Q: The target is glutamyl-tRNA amidotransferase from Candidatus Magasanikbacteria.

Target sequence: MNIIQQIESDVADAMKQHEEVRLSTLRLVRAAIKNQEIEQRAKGDVDLAQLAIAVLKRHVKQTQEAIEDFKKGNRTDLVARAEQEIAVMQSYLPAELSDAEISVIVDDVFAGLGDTPHQGKAIGEVMKKIAGRADGARVRNLVELRLKKV

Starting minibinder: DEDEDEDLSEEEEEARTRFYEERLFELIDLLMLTAASVKDPKFKRELEKLALKIRYKLYAASYSAKDARKLYKKFEKQVEKLLRRIRRAESR

Predicted complex (target, then binder):
Amino acid sequence: MNIIQQIESDVADAMKQHEEVRLSTLRLVRAAIKNQEIEQRAKGDVDLAQLAIAVLKRHVKQTQEAIEDFKKGNRTDLVARAEQEIAVMQSYLPAELSDAEISVIVDDVFAGLGDTPHQGKAIGEVMKKIAGRADGARVRNLVELRLKKV
Amino acid sequence: DEDEDEDLSEEEEEARTRFYEERLFELIDLLMLTAASVKDPKFKRELEKLALKIRYKLYAASYSAKDARKLYKKFEKQVEKLLRRIRRAESR
Repeated sequence: MNIIQQIESDVADAMKQHEEVRLSTLRLVRAAIKNQEIEQRAKGDVDLAQLAIAVLKRHVKQTQEAIEDFKKGNRTDLVARAEQEIAVMQSYLPAELSDAEISVIVDDVFAGLGDTPHQGKAIGEVMKKIAGRADGARVRNLVELRLKKV
Repeated sequence: DEDEDEDLSEEEEEARTRFYEERLFELIDLLMLTAASVKDPKFKRELEKLALKIRYKLYAASYSAKDARKLYKKFEKQVEKLLRRIRRAESR
């Protein structure tokens, strides 16, 4: 079941369960994905799964930025709603690893390589373990920092 | 005549902002509920696009008490016009 089919199923479930914020969030995200699909198909082929991920990430970022302003205004009601919306959208996204989590993986890779500090091999092994949950530039930076400690 | 009370206290301005923000969320919900029930897919898309635009403006970092009131008045008119067009087109 692809991400679009999961969202459609979850709209129906949210309606049945009377989950108002979840339903509202899913309807808006579904509409945003459809609007972006129409624009992109005018330009060529569309990978709907990647498009849906991009739309979700953009909406999460926008909502996270709004939370910072809501906190400054002491608007705990809007913060709570926005956090629920983010949780809904993030459930469809791959979990991104923190720098600390990446560093643990880097340390594990270095332990497996013995004391051989080959940057390219280390990066390659870390990228395998990351499985797309972190940007390659972040991984390279953290591997470089680990190598400099030697 | 309420527009002539321009020197509201900070507490009253905060309450006014919250009032109009709640009204903007209600407009979003109304648009999306209506989009689920309209027959013409062009109207469904118009309703959805307007709801997304309102959410974007509501969540933008630049609004203030004056902006929340202005945003609501502006979008209320747009919503009213769109709903009137839909009612006329689908009343047959």

A: All structures and binding outcomes here are computed predictions, not laboratory measurements.

Q: Does the binder substitution E21T retain, exceed or fall short of the starting design's binding?

A: It falls far short in the prediction. E21, on binder helix 1, forms a salt bridge with target R75. Threonine is short and neutral, so losing that pairing may be why no reliable complex emerges.

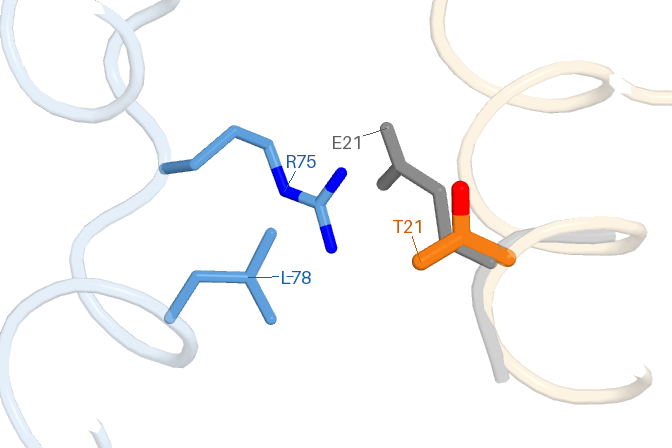
E21T overlaid on the parent's pose near target R75 and L78, with the old side chain gray, the new one orange and target residues blue. Only one of the repeated predictions is pictured each time, with dashes for its possible hydrogen bonds; some don't hold up in repeat predictions, and the text doesn't count them.

Q: Does the K49H design hold on to the target more tightly?

A: Seemingly not; its modelled grip loosens. K49, on binder helix 2, rests against target N35. With histidine the binder's placement is uncertain, leaving the cause unclear.

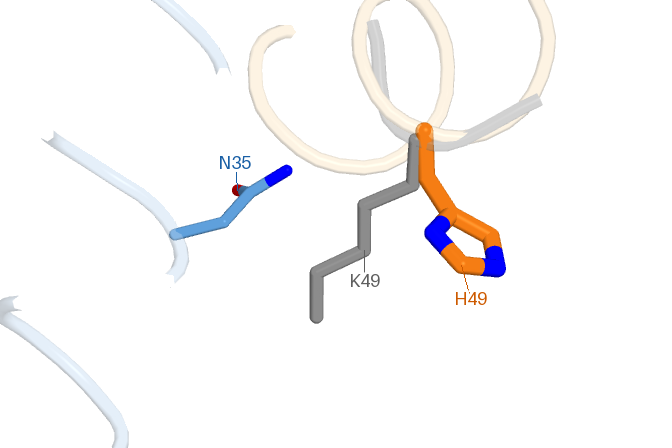
K49H beside target N35.

Q: Does E48V with R55K show enhanced affinity over the parent?

A: Yes, predicted affinity is enhanced, and this becomes the parent. On binder helix 2, valine keeps glutamate's contact with target A31, plausibly suiting that nonpolar spot better. Lysine keeps arginine's salt bridge to target E85 but loses its hydrogen bond to T63. Binder R18, K49 and L52 also lose packing against target R75, N35 and A31, respectively. Neither substitution can take the credit alone.

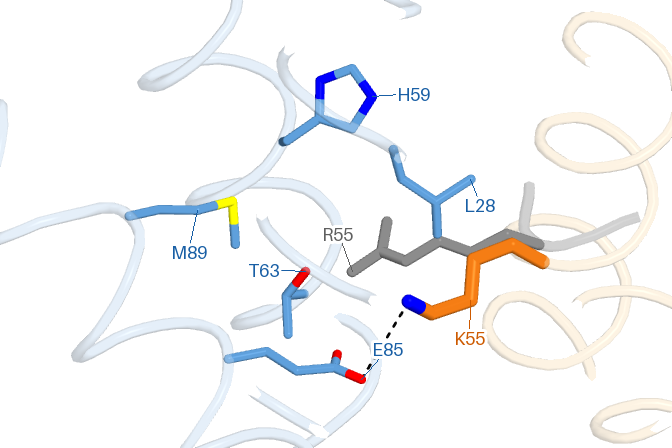
R55K among target L28, H59, T63, E85 and M89.

Q: Should Y59R be avoided?

A: Yes, predicted binding drops sharply. Y59, on binder helix 2, lies against target A66, F70 and E85 and hydrogen-bonds to E85. Arginine yields no dependable pose, suggesting that a positive charge cannot stand in for tyrosine's ring and hydroxyl.

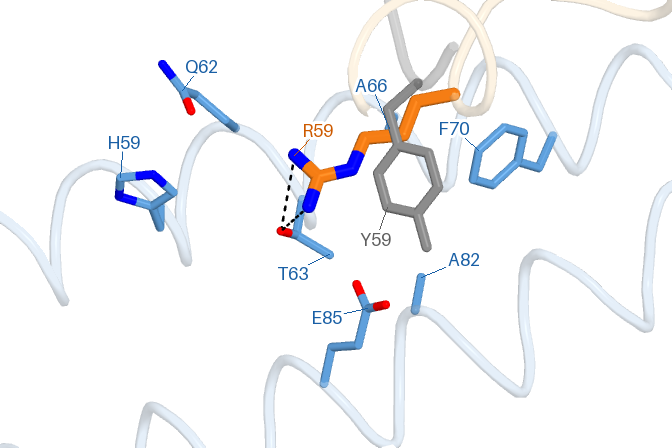
Y59R near target T63, A66, F70 and E85.

Q: Would R45K likely compromise the binder's hold?

A: Yes, the computed hold weakens. R45, on binder helix 2, leans on target I38, whereas lysine only grazes N35 and E39. Binder K55 gains contact with target L28, but binder M32 loses target R27. Arginine's longer, broader side chain may cover this surface better.

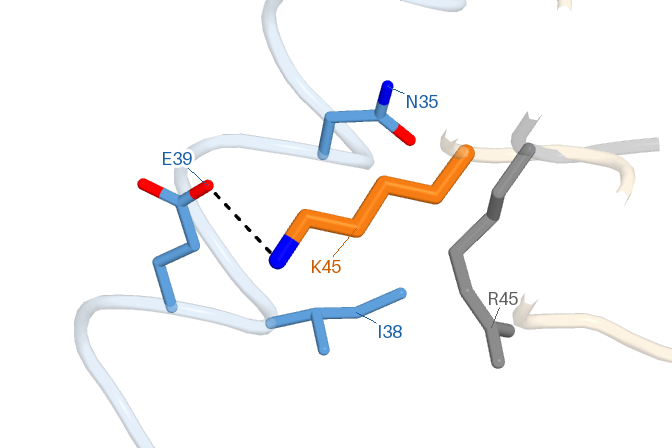
R45K with target N35, I38 and E39.

Q: Does R18K retain, exceed or fall short of the parent's binding?

A: It is predicted to retain it, and the parent stays. R18, on binder helix 1, only brushes target R75 and D77, while lysine settles against R75. Keeping the charge at such a loose contact probably changes little.

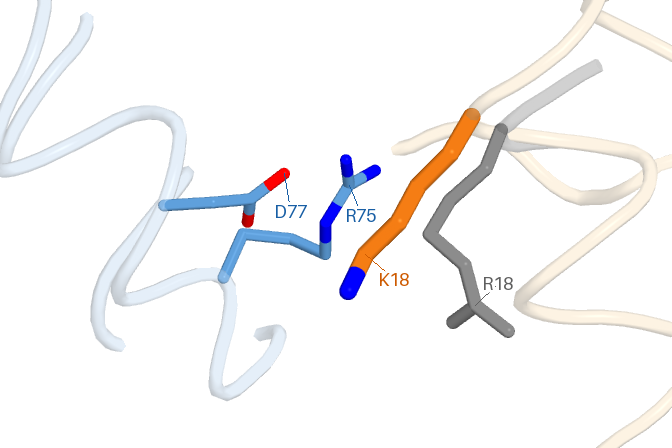
R18K beside target R75 and D77.

Q: Does the M32A design grip the target more tightly?

A: Seemingly yes, by a large predicted margin, making it the new parent. On binder helix 1, alanine touches target R27 and L28 as methionine does, and binder D29 gains a salt bridge to target R27. The smaller side chain may give those charges room to meet.

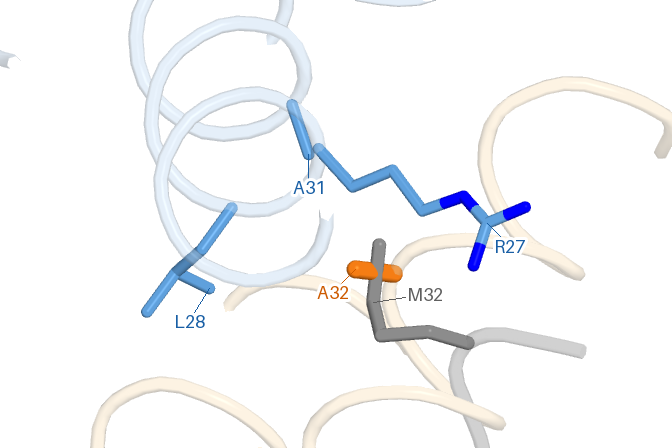
M32A facing target R27, L28 and A31.

Q: Does E21M with V48A enhance affinity over the parent?

A: No, predicted affinity is greatly diminished, with no trustworthy pose. Methionine cannot form binder E21's salt bridge to target R75, and alanine offers less surface than binder V48 to target A31 and N35. Either loss could matter, though the first echoes E21T.

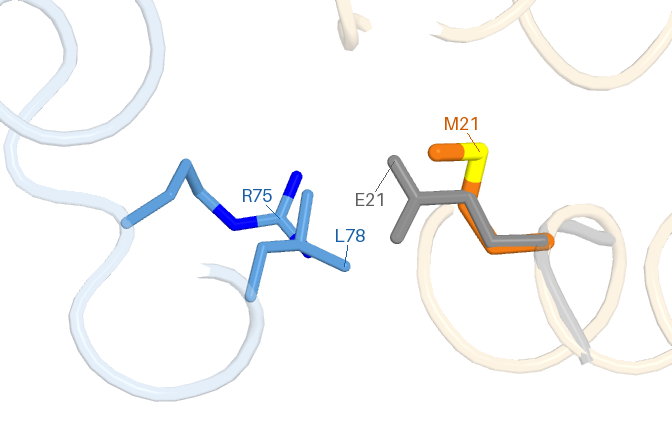
E21M overlaid on the parent's pose near target R75 and L78.

Q: Should I28Y with R45V be avoided?

A: Yes, computed binding drops steeply, and no clear docking emerges. In the parent, I28 on helix 1 meets target L28, and binder R45 meets target I38. Tyrosine may crowd the first site and valine may not reach the second, but their effects cannot be separated.

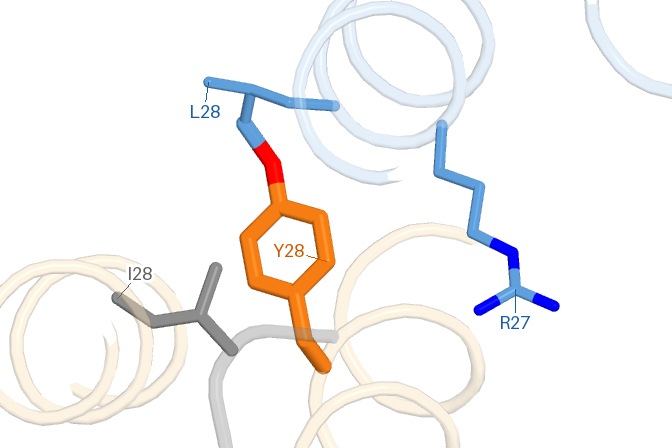
I28Y beside target R27 and L28.

Q: Would V48I likely compromise the hold?

A: Unlikely; the hold is expected to tighten, and this design becomes the parent. Binder V48 touches target A31 and N35, and isoleucine also reaches K34, its extra carbon plausibly filling the space better. Elsewhere, binder L52 gains contact with target A32, while the binder's own A32 loses target L28.

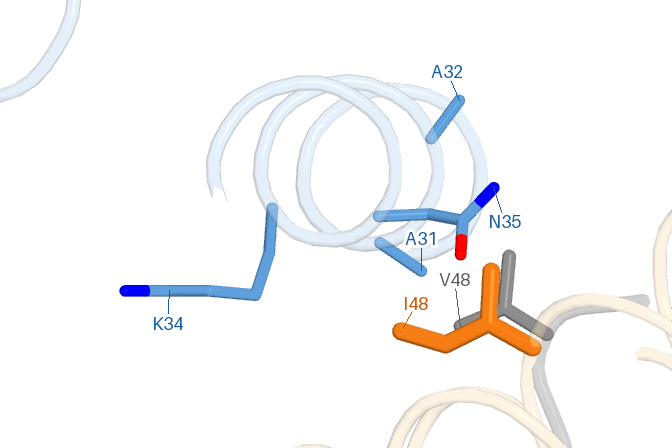
V48I among target A31, A32, K34 and N35.

Q: Does L33Q with Y59R retain, exceed or fall short of the parent's binding?

A: It falls far short in the model. On binder helix 1, glutamine rests on target R27, which leucine only skims. Binder R59 contacts target Q62 and A66 but gives up tyrosine's contacts with F70 and E85. Binder K44 shifts from target K34 to I38, and binder R45 and L52 lose target I38 and A32, respectively. Given its effect alone, Y59R is the likelier cause.

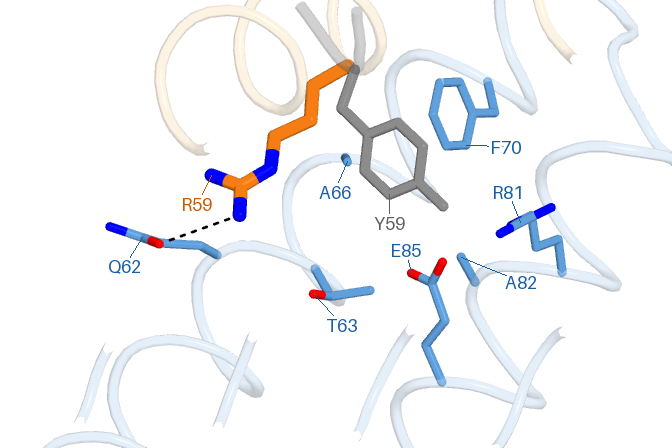
Y59R near target Q62, A66, F70 and E85.

Q: On the current parent, does R45K give a tighter grip?

A: Seemingly not; the predicted grip loosens greatly. Binder R45 now lies across target I38 and E39, hydrogen-bonds to N35 and forms a salt bridge with E39. Lysine keeps only the bridge, and binder K44 loses target K34. Charge alone appears insufficient without arginine's broad guanidinium group.

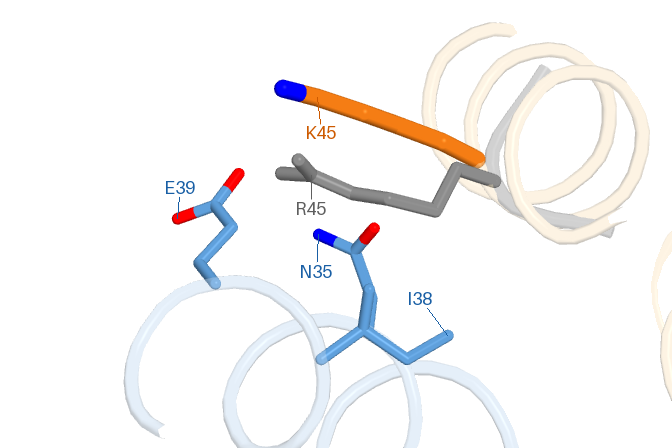
R45K facing target N35, I38 and E39.

Q: Does R18K enhance affinity over this parent?

A: No, computed affinity is comparable, so arginine stays. Here binder R18 forms a salt bridge with target D77 but sits near the like-charged R75, while lysine hardly reaches either. The lost attraction and eased repulsion may cancel.

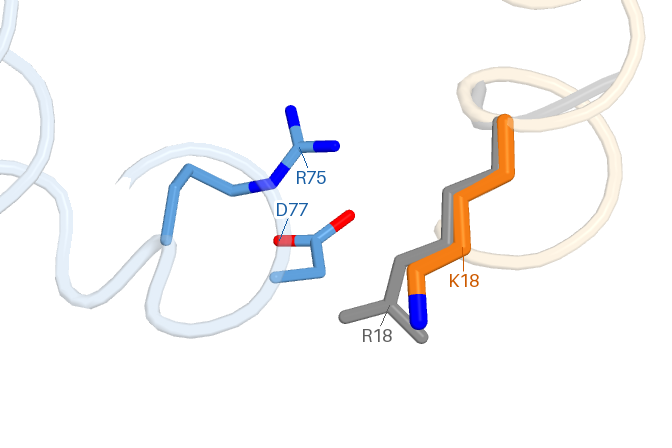
R18K with target R75 and D77.

Q: Should Y59F be avoided?

A: Yes, predicted binding drops heavily. Phenylalanine keeps the ring's contacts with target A66, F70 and E85 but lacks the hydroxyl that hydrogen-bonds to E85. Since that group is the only chemical difference, the bond is probably central to tyrosine's value.

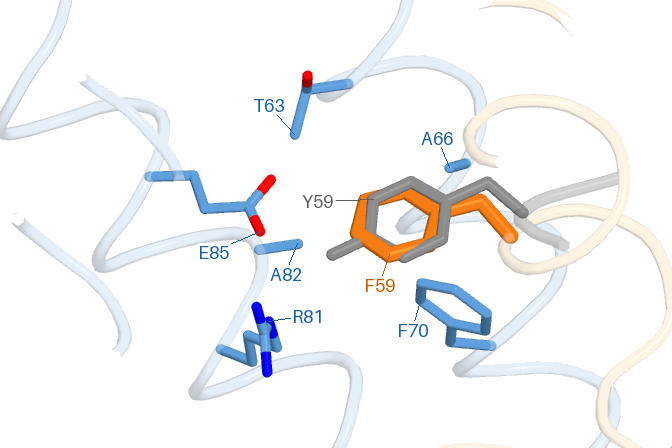
Y59F among target T63, A66, F70 and E85.

Q: Would L58I with Y59R likely compromise the hold?

A: Yes, the modelled hold weakens severely. L58, on binder helix 2, has no consistent target contact, and isoleucine merely brushes target F70. Of tyrosine's target partners, arginine keeps only A66. Binder K44 also loses target K34, and binder R45 loses its polar links to target N35 and E39. Losing tyrosine again seems the main cause.

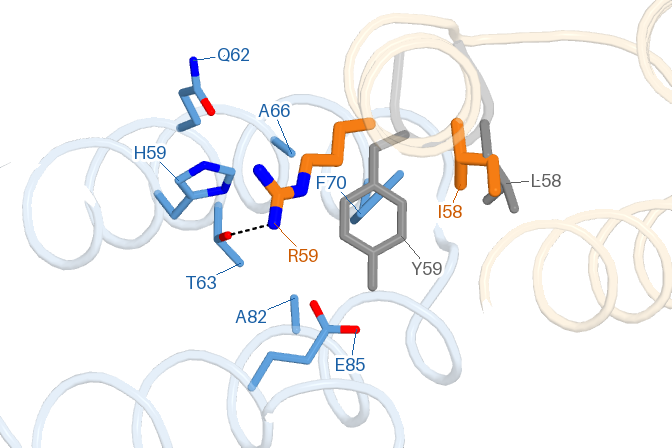
L58I and Y59R near target A66, F70 and E85.

Q: Does R45H with A51W retain, exceed or fall short of the parent's binding?

A: It is predicted to fall far short, with no convincing placement. Histidine is probably too short to span target N35, I38 and E39 as binder R45 does. A51, also on binder helix 2, lightly touches target L28, where bulky tryptophan might clash. Either substitution could be responsible.

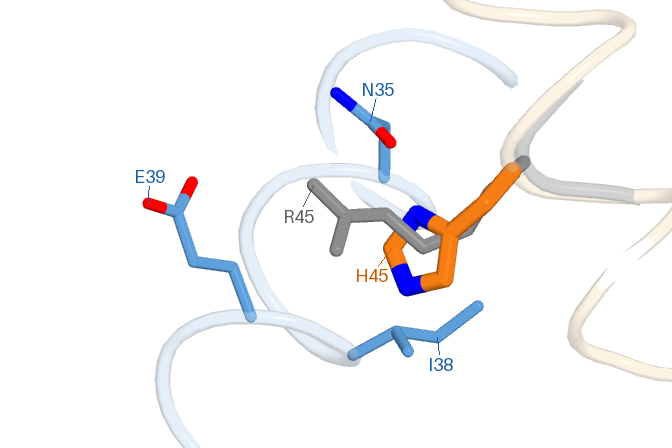
R45H overlaid on the parent's pose near target N35, I38 and E39.

Q: Which design is best overall?

A: The one carrying M32A, E48I (by way of valine) and R55K. It has a confidently modelled interface and far better predicted binding than the start.

Final sequence: DEDEDEDLSEEEEEARTRFYEERLFELIDLLALTAASVKDPKFKRELIKLALKIKYKLYAASYSAKDARKLYKKFEKQVEKLLRRIRRAESR

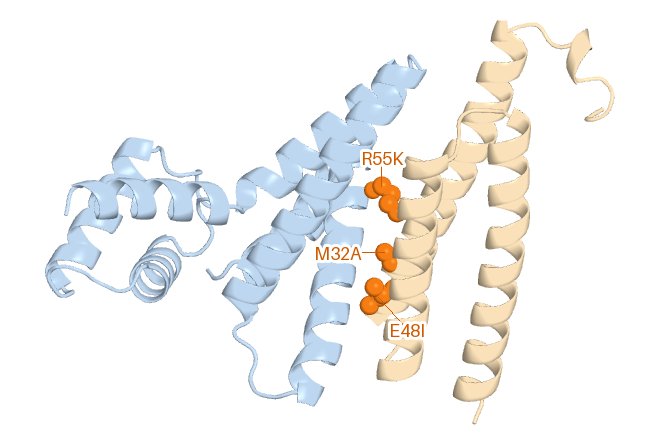
The final complex, with the target pale blue, the binder pale orange and side chains that differ from the start as orange spheres.

Q: What does this target want from a binder?

A: On binder helix 2, the predictions favor tyrosine at 59, with its ring on target A66 and F70 and its hydroxyl bonded to E85. They favor arginine at 45, spanning target N35, I38 and E39, and isoleucine at 48, against target A31, K34 and N35. Binder K55 pairs with target E85, though its separate benefit is unknown.

On binder helix 1, they favor glutamate at 21, opposite target R75, and a small alanine at 32, beside target R27. Position 18 accepts arginine or lysine. Nonpolar packing rounds out the interface, with binder F25 on target L78 and R81 and binder I28 and L52 on target L28, although none of these is varied alone.

The predictions argue against removing the charge at binder position 21, restoring methionine at 32, placing histidine at 49, or replacing R45 or Y59, even with relatives as close as lysine and phenylalanine.